# Minibinder variants against a DUF2147 domain-containing protein from a Leptospiraceae bacterium

Target sequence: MKSCFKRSNVRASLVLFVFFVSASLPAQTPVGVWQTIGDKGEDKGKVLSHIQIYEYDGKIGAKVAKLLKDPDAKCHADCPGNKANAPILGMNIMWGLKKTGDSKWEGEMLDPEDGLVYNCILSVNGNKLTVRGYDRFSPVSRTQTWLRLN

Starting binder: MSLVEEAKELLRRIGFFFFDPLRREAMRAVEEGKVDPELAKRLLENYKDDPDITEEDIEFLRKIASQ

In silico complex, binder last:
Amino acid sequence: MKSCFKRSNVRASLVLFVFFVSASLPAQTPVGVWQTIGDKGEDKGKVLSHIQIYEYDGKIGAKVAKLLKDPDAKCHADCPGNKANAPILGMNIMWGLKKTGDSKWEGEMLDPEDGLVYNCILSVNGNKLTVRGYDRFSPVSRTQTWLRLN
Amino acid sequence: MSLVEEAKELLRRIGFFFFDPLRREAMRAVEEGKVDPELAKRLLENYKDDPDITEEDIEFLRKIASQ
């Protein structure tokens, strides 16, 4: 007497792995291309340049990727080394930036208009980059907001 | 402080980092000792509402602009 075999219904529980690609807020990096926006006078509200911020050797640097108003502009005669009187387009203007806080990087930047190197602080908030330049021995500091292009 | 040094300090306080062509032009002129009325008029027109410009700076520029 052969026993009747019941049809076994195997429930395959398909565990759907929902990959939350956590829309990580990886926008806490200064790396990318940024627009500089004039904040005074006849240039107010105008895009003046594109700055490419990049990583190298665990540090952050920046170079001038585009100049909109004066594409043939040259660095001041007092600019360091072979940057003196050199074209600003393509020039490295920030270097040695290291992360010092959650969304903060600190290093040096060149102002090509006076040829002086300042301490700089970058603070990232999404598509906004706060750039602060200051000289340790002067009360002068300036702060700008750049807008992410890429 | 000399006229040149006062103008340099003013220019370092105002304007925009990078690519402020007027500020760059002004700095070069001041360093050559060429602080002339036309430059002063342009600086007043473009920077009079700068948050870092003082009334003393404005009066300094006005005196030059009237020469």
């Amino acid at each position: 007497m052969k026993s009747c075999f019941k049809r076994s219904n195997v429930r395959a529980s398909l565990v759907l792995f929902v990959f939350f690609v956590s829309a990580s807020l990886p926008a806490q990096t200064p790396v990318g291309v940024w627009q500089t926006i004039g904040d005074k006078g006849e240039d107010k509200g105008k895009v003046l340049s594109h700055i490419q911020i990049y990583e190298y050797d665990g540090k952050i640097g920046a170079k001038v990727a585009k100049l909109l108003k004066d594409p043939d502009a040259k660095c001041h005669a007092d600019c360091p080394g072979n940057k003196a009187n050199a074209p600003i387009l393509g020039m490295n203007i920030m270097w040695g930036l290291k992360k010092t806080g959650d969304s903060k990087w600190e290093g040096e930047m060149l102002d090509p208009e006076d040829g002086l190197v300042y301490n700089c602080i970058l603070s990232v908030n999404g598509n906004k980059l706060t750039v602060r330049g200051y000289d340790r021995f002067s009360p002068v500091s300036r702060t700008q907001t750049w807008l992410r292009l890429n | 402080m000399s006229l040149v040094e006062e103008a340099k300090e003013l220019l370092r306080r105002i304007g925009f980092f990078f690519f402020d062509p007027l500020r760059r032009e002004a700095m070069r002129a001041v360093e050559e000792g060429k602080v002339d009325p036309e430059l002063a008029k342009r600086l007043l027109e473009n920077y009079k509402d700068d948050p870092d410009i003082t009334e003393e700076d404005i009066e300094f520029l006005r005196k030059i602009a009237s020469q």

Every structure and binding outcome here was computed; none was measured.

## 1. R23F

Arg23, in the binder's second helix, formed salt bridges with target Asp111 and Asp114, although it also lay near target Arg142. With phenylalanine there, predicted affinity fell below that of the starting design, the initial reference. No reliable pose emerged, probably because the ring could not pair with the two carboxylates.

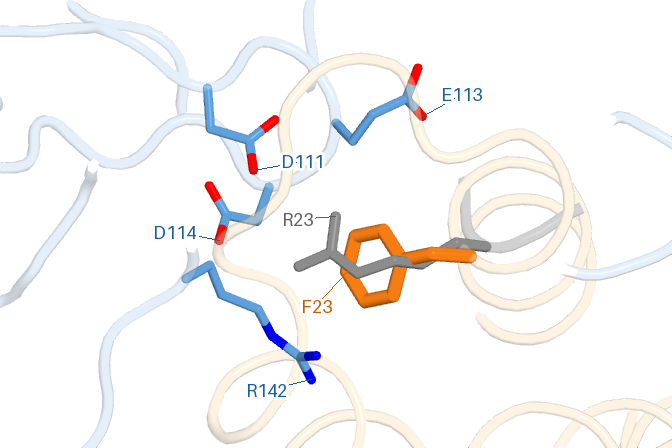
R23F near target Asp111, Glu113, Asp114 and Arg142, with the old side chain gray, the new one orange and target residues blue. Throughout, dashed lines are the polar contacts of just the one model drawn; some don't hold up in repeat predictions, and the text doesn't count them.

## 2. R23Y

Tyrosine replaced the same salt-bridging arginine. This variant was also predicted to bind worse, and its placement was uncertain. A hydroxyl can donate a hydrogen bond, but the acidic patch apparently needed a positive charge.

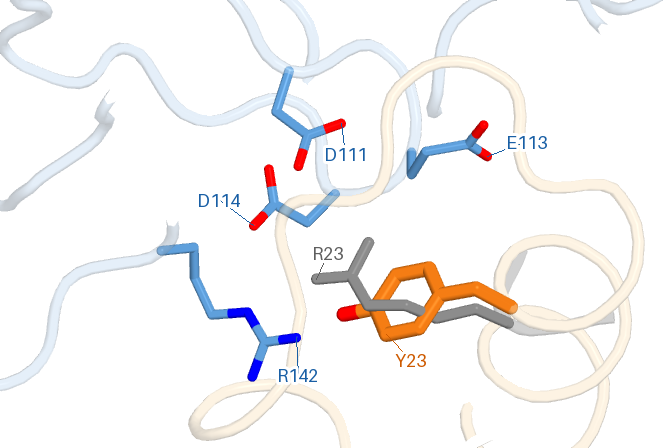
R23Y beside target Asp111, Glu113, Asp114 and Arg142.

## 3. F18M + R28Y

Binder loop residue Phe18 lay against target Ile93, Met94, Met109, Pro112 and Trp146, while helical Arg28 hydrogen-bonded to the target's Lys74 backbone. The pair was predicted to be tolerated, with no gain, so the reference stood. Met18 retained all those neighbors except Met94, and Tyr28 kept the hydrogen bond, suggesting that each could fill its predecessor's role.

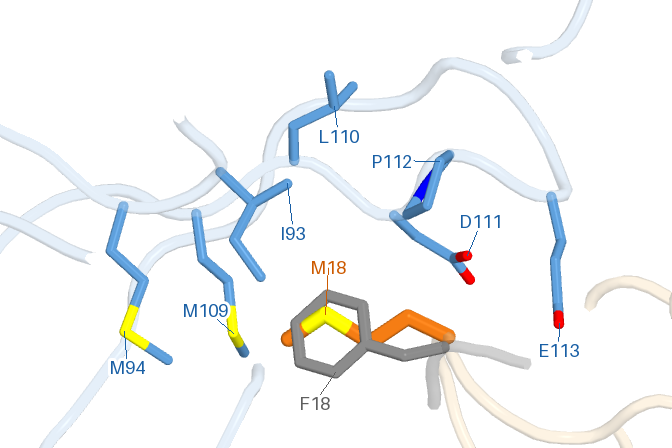
F18M among target Ile93, Met94, Met109 and Pro112.

## 4. R12E

Arg12, in the binder's first helix, only grazed target Asp114, Leu116 and Arg142. The predicted effect of reversing its charge was negative. No dependable complex was obtained; repulsion from Asp114 is plausible, though such light contact explains little.

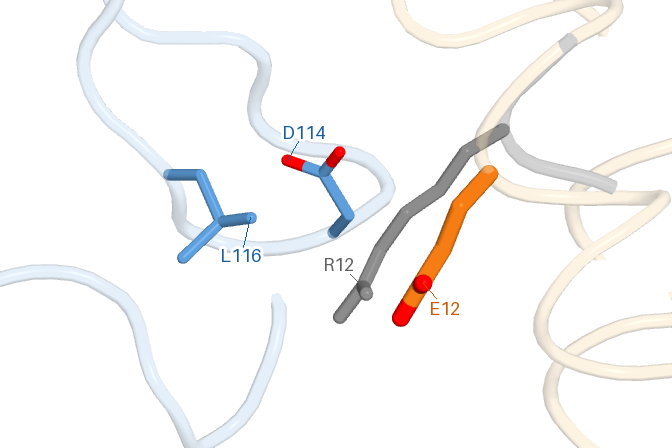
R12E near target Asp114 and Leu116.

## 5. G15Y + F19L + R23E + R24F

In the binder loop, Gly15 brushed target Arg142, and Phe19 packed against target Ser49, Ile51, Val64, Leu67 and Ile88. Binder Arg23 held its two salt bridges, while Arg24 paired with target Asp70 and leaned on Glu113. By the model, this variant was less likely to bind. It had no convincing pose. Placing Glu23 beside two aspartates was an obvious suspect, but the four substitutions could not be separated.

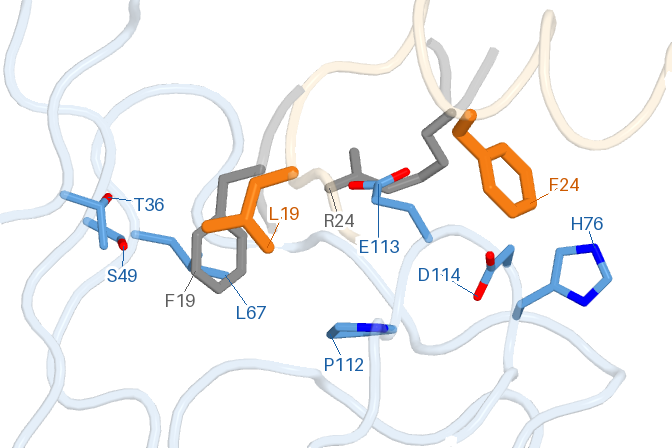
F19L and R24F with target Ser49, Leu67, Glu113 and Asp114.

## 6. N46Q

Asn46, in the binder's third helix, hydrogen-bonded to the backbone of target Glu42. Lengthening it to glutamine was predicted to be damaging, and the binder could not be placed with confidence. The extra methylene may have carried the amide past its partner.

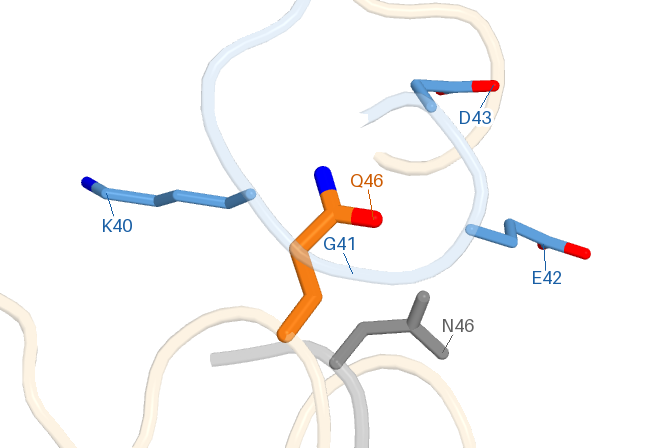
N46Q beside the target loop from Lys40 to Asp43.

## 7. F18V + D52N

Binder Phe18 occupied the hydrophobic patch around target Ile93 and Trp146, whereas Asp52, in a later binder loop, had no consistent partner. Predicted affinity rose sharply, making this variant the reference.

Val18 kept only Ile93 and Trp146, while Asn52 packed against target Val140 and hydrogen-bonded to the Ser141 backbone. Binder Phe19 moved from target Ser49 and Val64 toward Leu48 and Lys69. The smaller valine may have let the loop resettle, and the amide offered a donor that aspartate lacked, but neither substitution was tested alone.

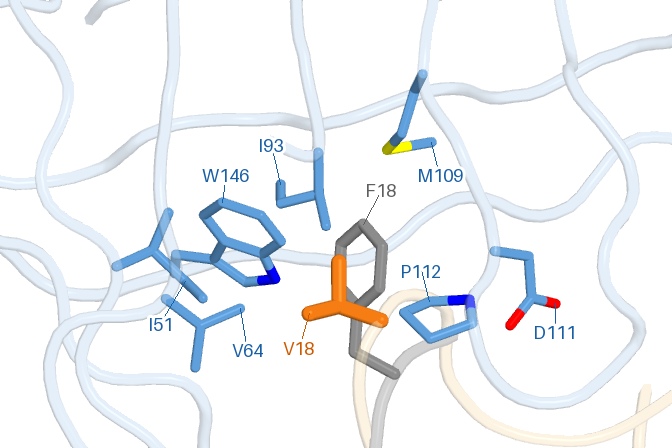
F18V among target Ile93, Met109, Pro112 and Trp146.

## 8. F19Y

Binder Phe19 now rested on target Leu48, Leu67 and Lys69. Adding a hydroxyl left predicted affinity essentially unchanged, and the reference was retained. Tyr19 kept those contacts, reached target Ser49 and hydrogen-bonded to the Asp70 backbone. The new bond may merely have repaid the cost of removing water from the hydroxyl.

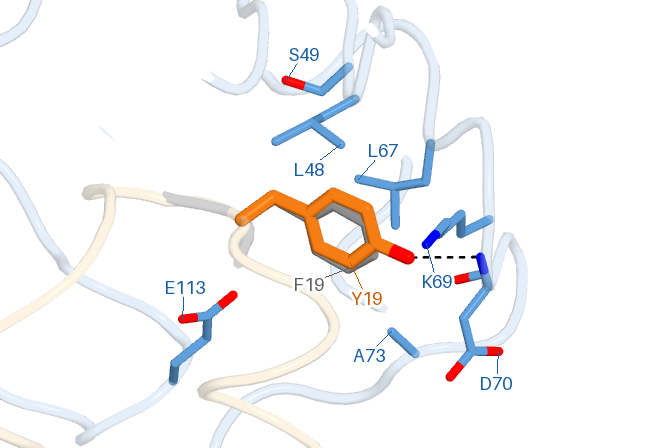
F19Y with target Leu48, Ser49, Leu67, Lys69 and Asp70.

## 9. I14E

Binder loop residue Ile14 hydrogen-bonded through its backbone to target Arg142. The glutamate variant was predicted to bind far worse and had no trustworthy pose. Glutamate could make the same backbone bond, so that contact did not explain the loss; perhaps isoleucine helped hold the loop in shape.

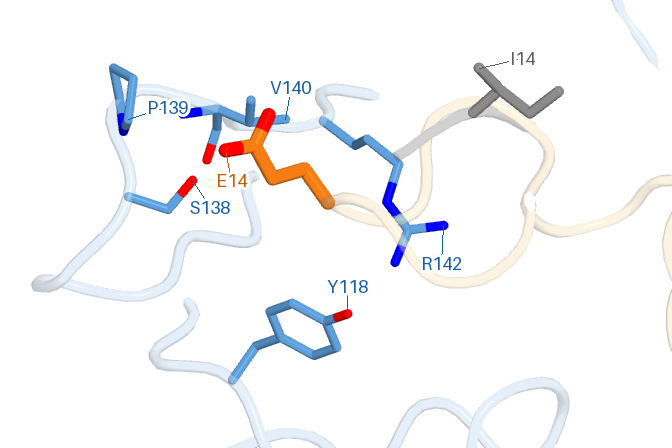
I14E, overlaid on the earlier design's pose, near target Tyr118, Val140 and Arg142.

## 10. F17L + P21A

Binder Phe17 packed against target Met109, Gly133, Arg142 and Gln144, with a backbone hydrogen bond to the last. Pro21, at the start of the second helix, touched target Leu48 and Lys69. The predicted effect was strongly negative.

The pose shifted: Leu17 retained only Met109, and Ala21 made little contact. Binder Phe16 left target residues 37–39 for Asp111, Gly133 and Arg142. This suggested that the vacated site favored a ring, although losing proline's rigidity could also have contributed.

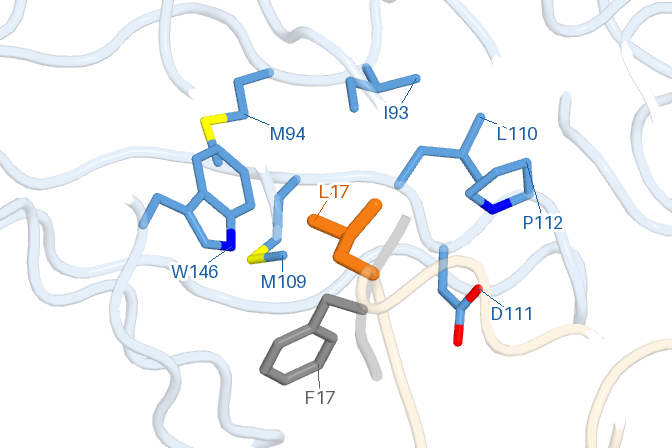
F17L with target Ile93, Met109, Asp111 and Trp146.

## 11. F16L

Binder loop residue Phe16 lay across target Ile37, Gly38, Asp39, Leu48 and Gln144. The predicted effect of leucine was neutral, so the reference stayed. Leu16 kept only Asp39 and Gln144, implying that the ring's broader coverage was dispensable.

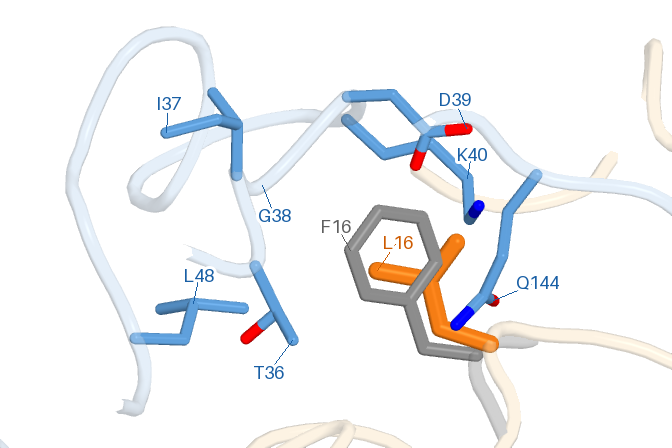
F16L near target Ile37, Gly38, Asp39, Leu48 and Gln144.

## 12. F17H + F19M + D20H + R28D

Binder Phe17 sat by target Met109 and Arg142, and Phe19 by Leu48, Leu67 and Lys69. Binder Asp20 lay near the like-charged target Asp43, while Arg28 now only skimmed target Lys74. The model made this variant much less likely to bind, with no settled pose. Replacing both phenylalanines may have weakened the loop's nonpolar packing, but no single cause could be assigned.

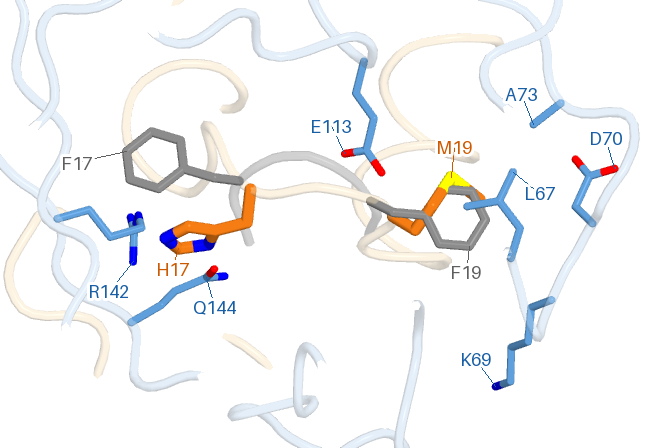
F17H and F19M with target Leu67, Lys69, Arg142 and Gln144.

## 13. R24Y

Arg24, in the binder's second helix, formed salt bridges with target Asp70 and Glu113 and packed against Ala73 and Glu113. Tyrosine was predicted to be highly advantageous, and this variant became the reference.

Tyr24 gave up both salt bridges but kept the packing. It hydrogen-bonded to the backbone of target Lys74 and, through its own backbone, to Glu113. A relatively rigid ring with a polar tip apparently suited this surface better than a flexible cation. Phenylalanine had appeared here only among the substitutions of variant 5, leaving the hydroxyl's contribution unresolved.

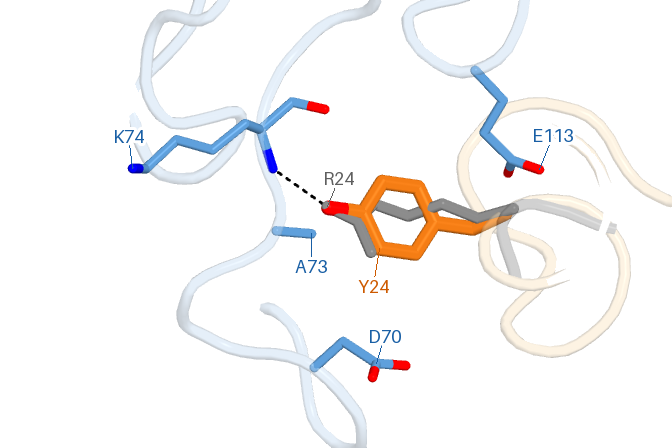
R24Y among target Asp70, Ala73, Lys74 and Glu113.

## 14. F16L + F19Y + L22V + M27I

Binder Phe16 touched target Thr36, Ile37, Asp39 and Gln144, while Phe19 contacted Leu67, Asp70, Ala73, Ile88 and Glu113. In the binder's second helix, Leu22 grazed target Glu42 and Asp43, and Met27 rested on Asp114. The combination was predicted to bind better and was carried forward.

Leu16 kept only Gln144, and Tyr19 again bonded to the Asp70 backbone. Val22 packed against target Glu42, and Ile27 against Glu113. Binder Gly15 and Phe17 gained backbone hydrogen bonds to target Arg142 and Gln144, respectively. Since F16L and F19Y had each been neutral earlier, the gain could have come from the helix substitutions, the combination or the presence of Tyr24.

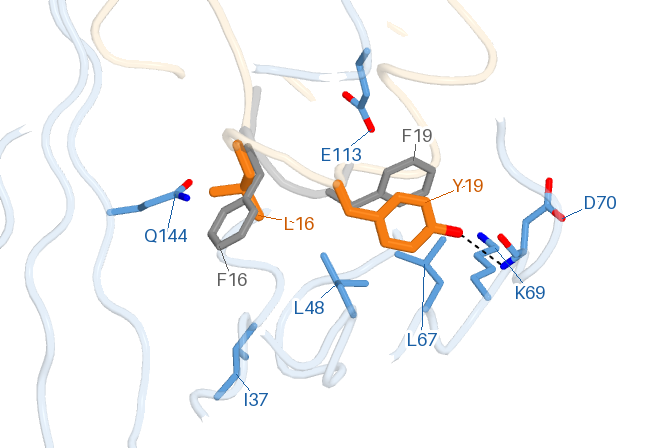
F19Y and F16L with target Leu48, Leu67, Asp70 and Gln144.

## 15. R13W + L16S + V22N + Y47D

Binder Arg13, Leu16 and Val22 packed against target Val140, Gln144 and Glu42, respectively, and binder Tyr47 lightly touched target Lys40. Predicted affinity fell steeply, and the variant was dropped.

Trp13 spread across target Tyr118, Asp135, Ser138, Val140 and Ser141, and Asp47 formed a salt bridge with Lys40. Ser16 and Asn22, however, made only glancing contacts, and binder Val18 lost its backbone bond to target Asp111 and its packing on Pro112. The peripheral gains may have been outweighed by a loosened central loop.

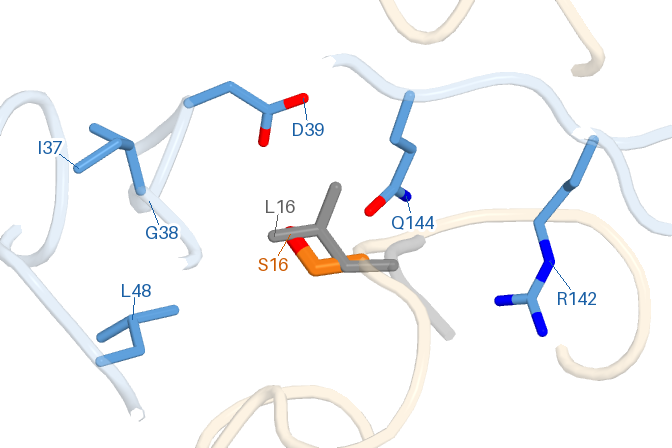
L16S near target Ile37, Asp39, Leu48 and Gln144.

## 16. D20F

Binder Asp20, just before the second helix, remained near target Asp43 and bonded through its backbone to Glu113. Phenylalanine was predicted to be severely damaging.

Phe20 kept that bond and packed against target Leu48, but binder Gly15 and Val18 lost their backbone bonds to target Arg142 and Asp111. Aspartate often caps the start of a helix, and losing such support may have cost more than removing the charge repulsion saved.

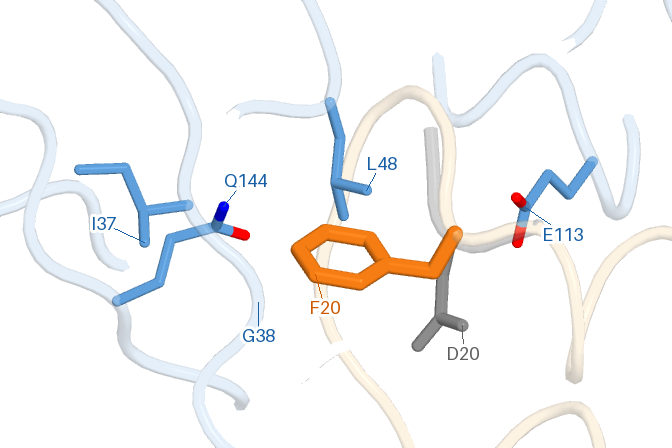
D20F near target Ile37, Leu48 and Glu113.

## What the predictions favor

Variant 14 was the best overall, with a confidently modelled interface and much higher predicted affinity than the starting design. It carried F16L + F18V + F19Y + L22V + R24Y + M27I + D52N.

Final binder: MSLVEEAKELLRRIGLFVYDPVRYEAIRAVEEGKVDPELAKRLLENYKDDPNITEEDIEFLRKIASQ

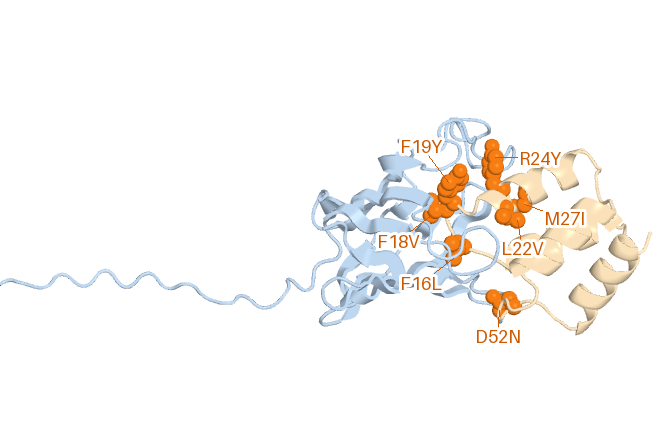
The final complex, with the target pale blue, the binder pale orange and side chains that differ from the start as orange spheres.

The predictions favored a largely hydrophobic binder loop at positions 14–19, with backbone hydrogen bonds to target Arg142, Gln144 and Asp111. The best arrangement placed Phe17 by target Met109 and Arg142, a compact Val18 by Ile93 and Trp146, and an aromatic residue at 19 by Leu67. Leucine sufficed at 16.

Beyond that loop, the model preferred Arg23 against the target's Asp111–Asp114 acidic patch, Tyr24 by target Ala73 and Lys74, and Asn46 at the target's Glu42 backbone. Binder Val22, Ile27 and Asn52 belonged to favorable combinations, without individual proof of benefit.

The substitutions to avoid, by these predictions, were aromatics at binder positions 20 and 23, glutamate at 12 or 14, and glutamine at 46. Added side-chain contacts were a poor trade when the central loop lost its backbone hydrogen bonds.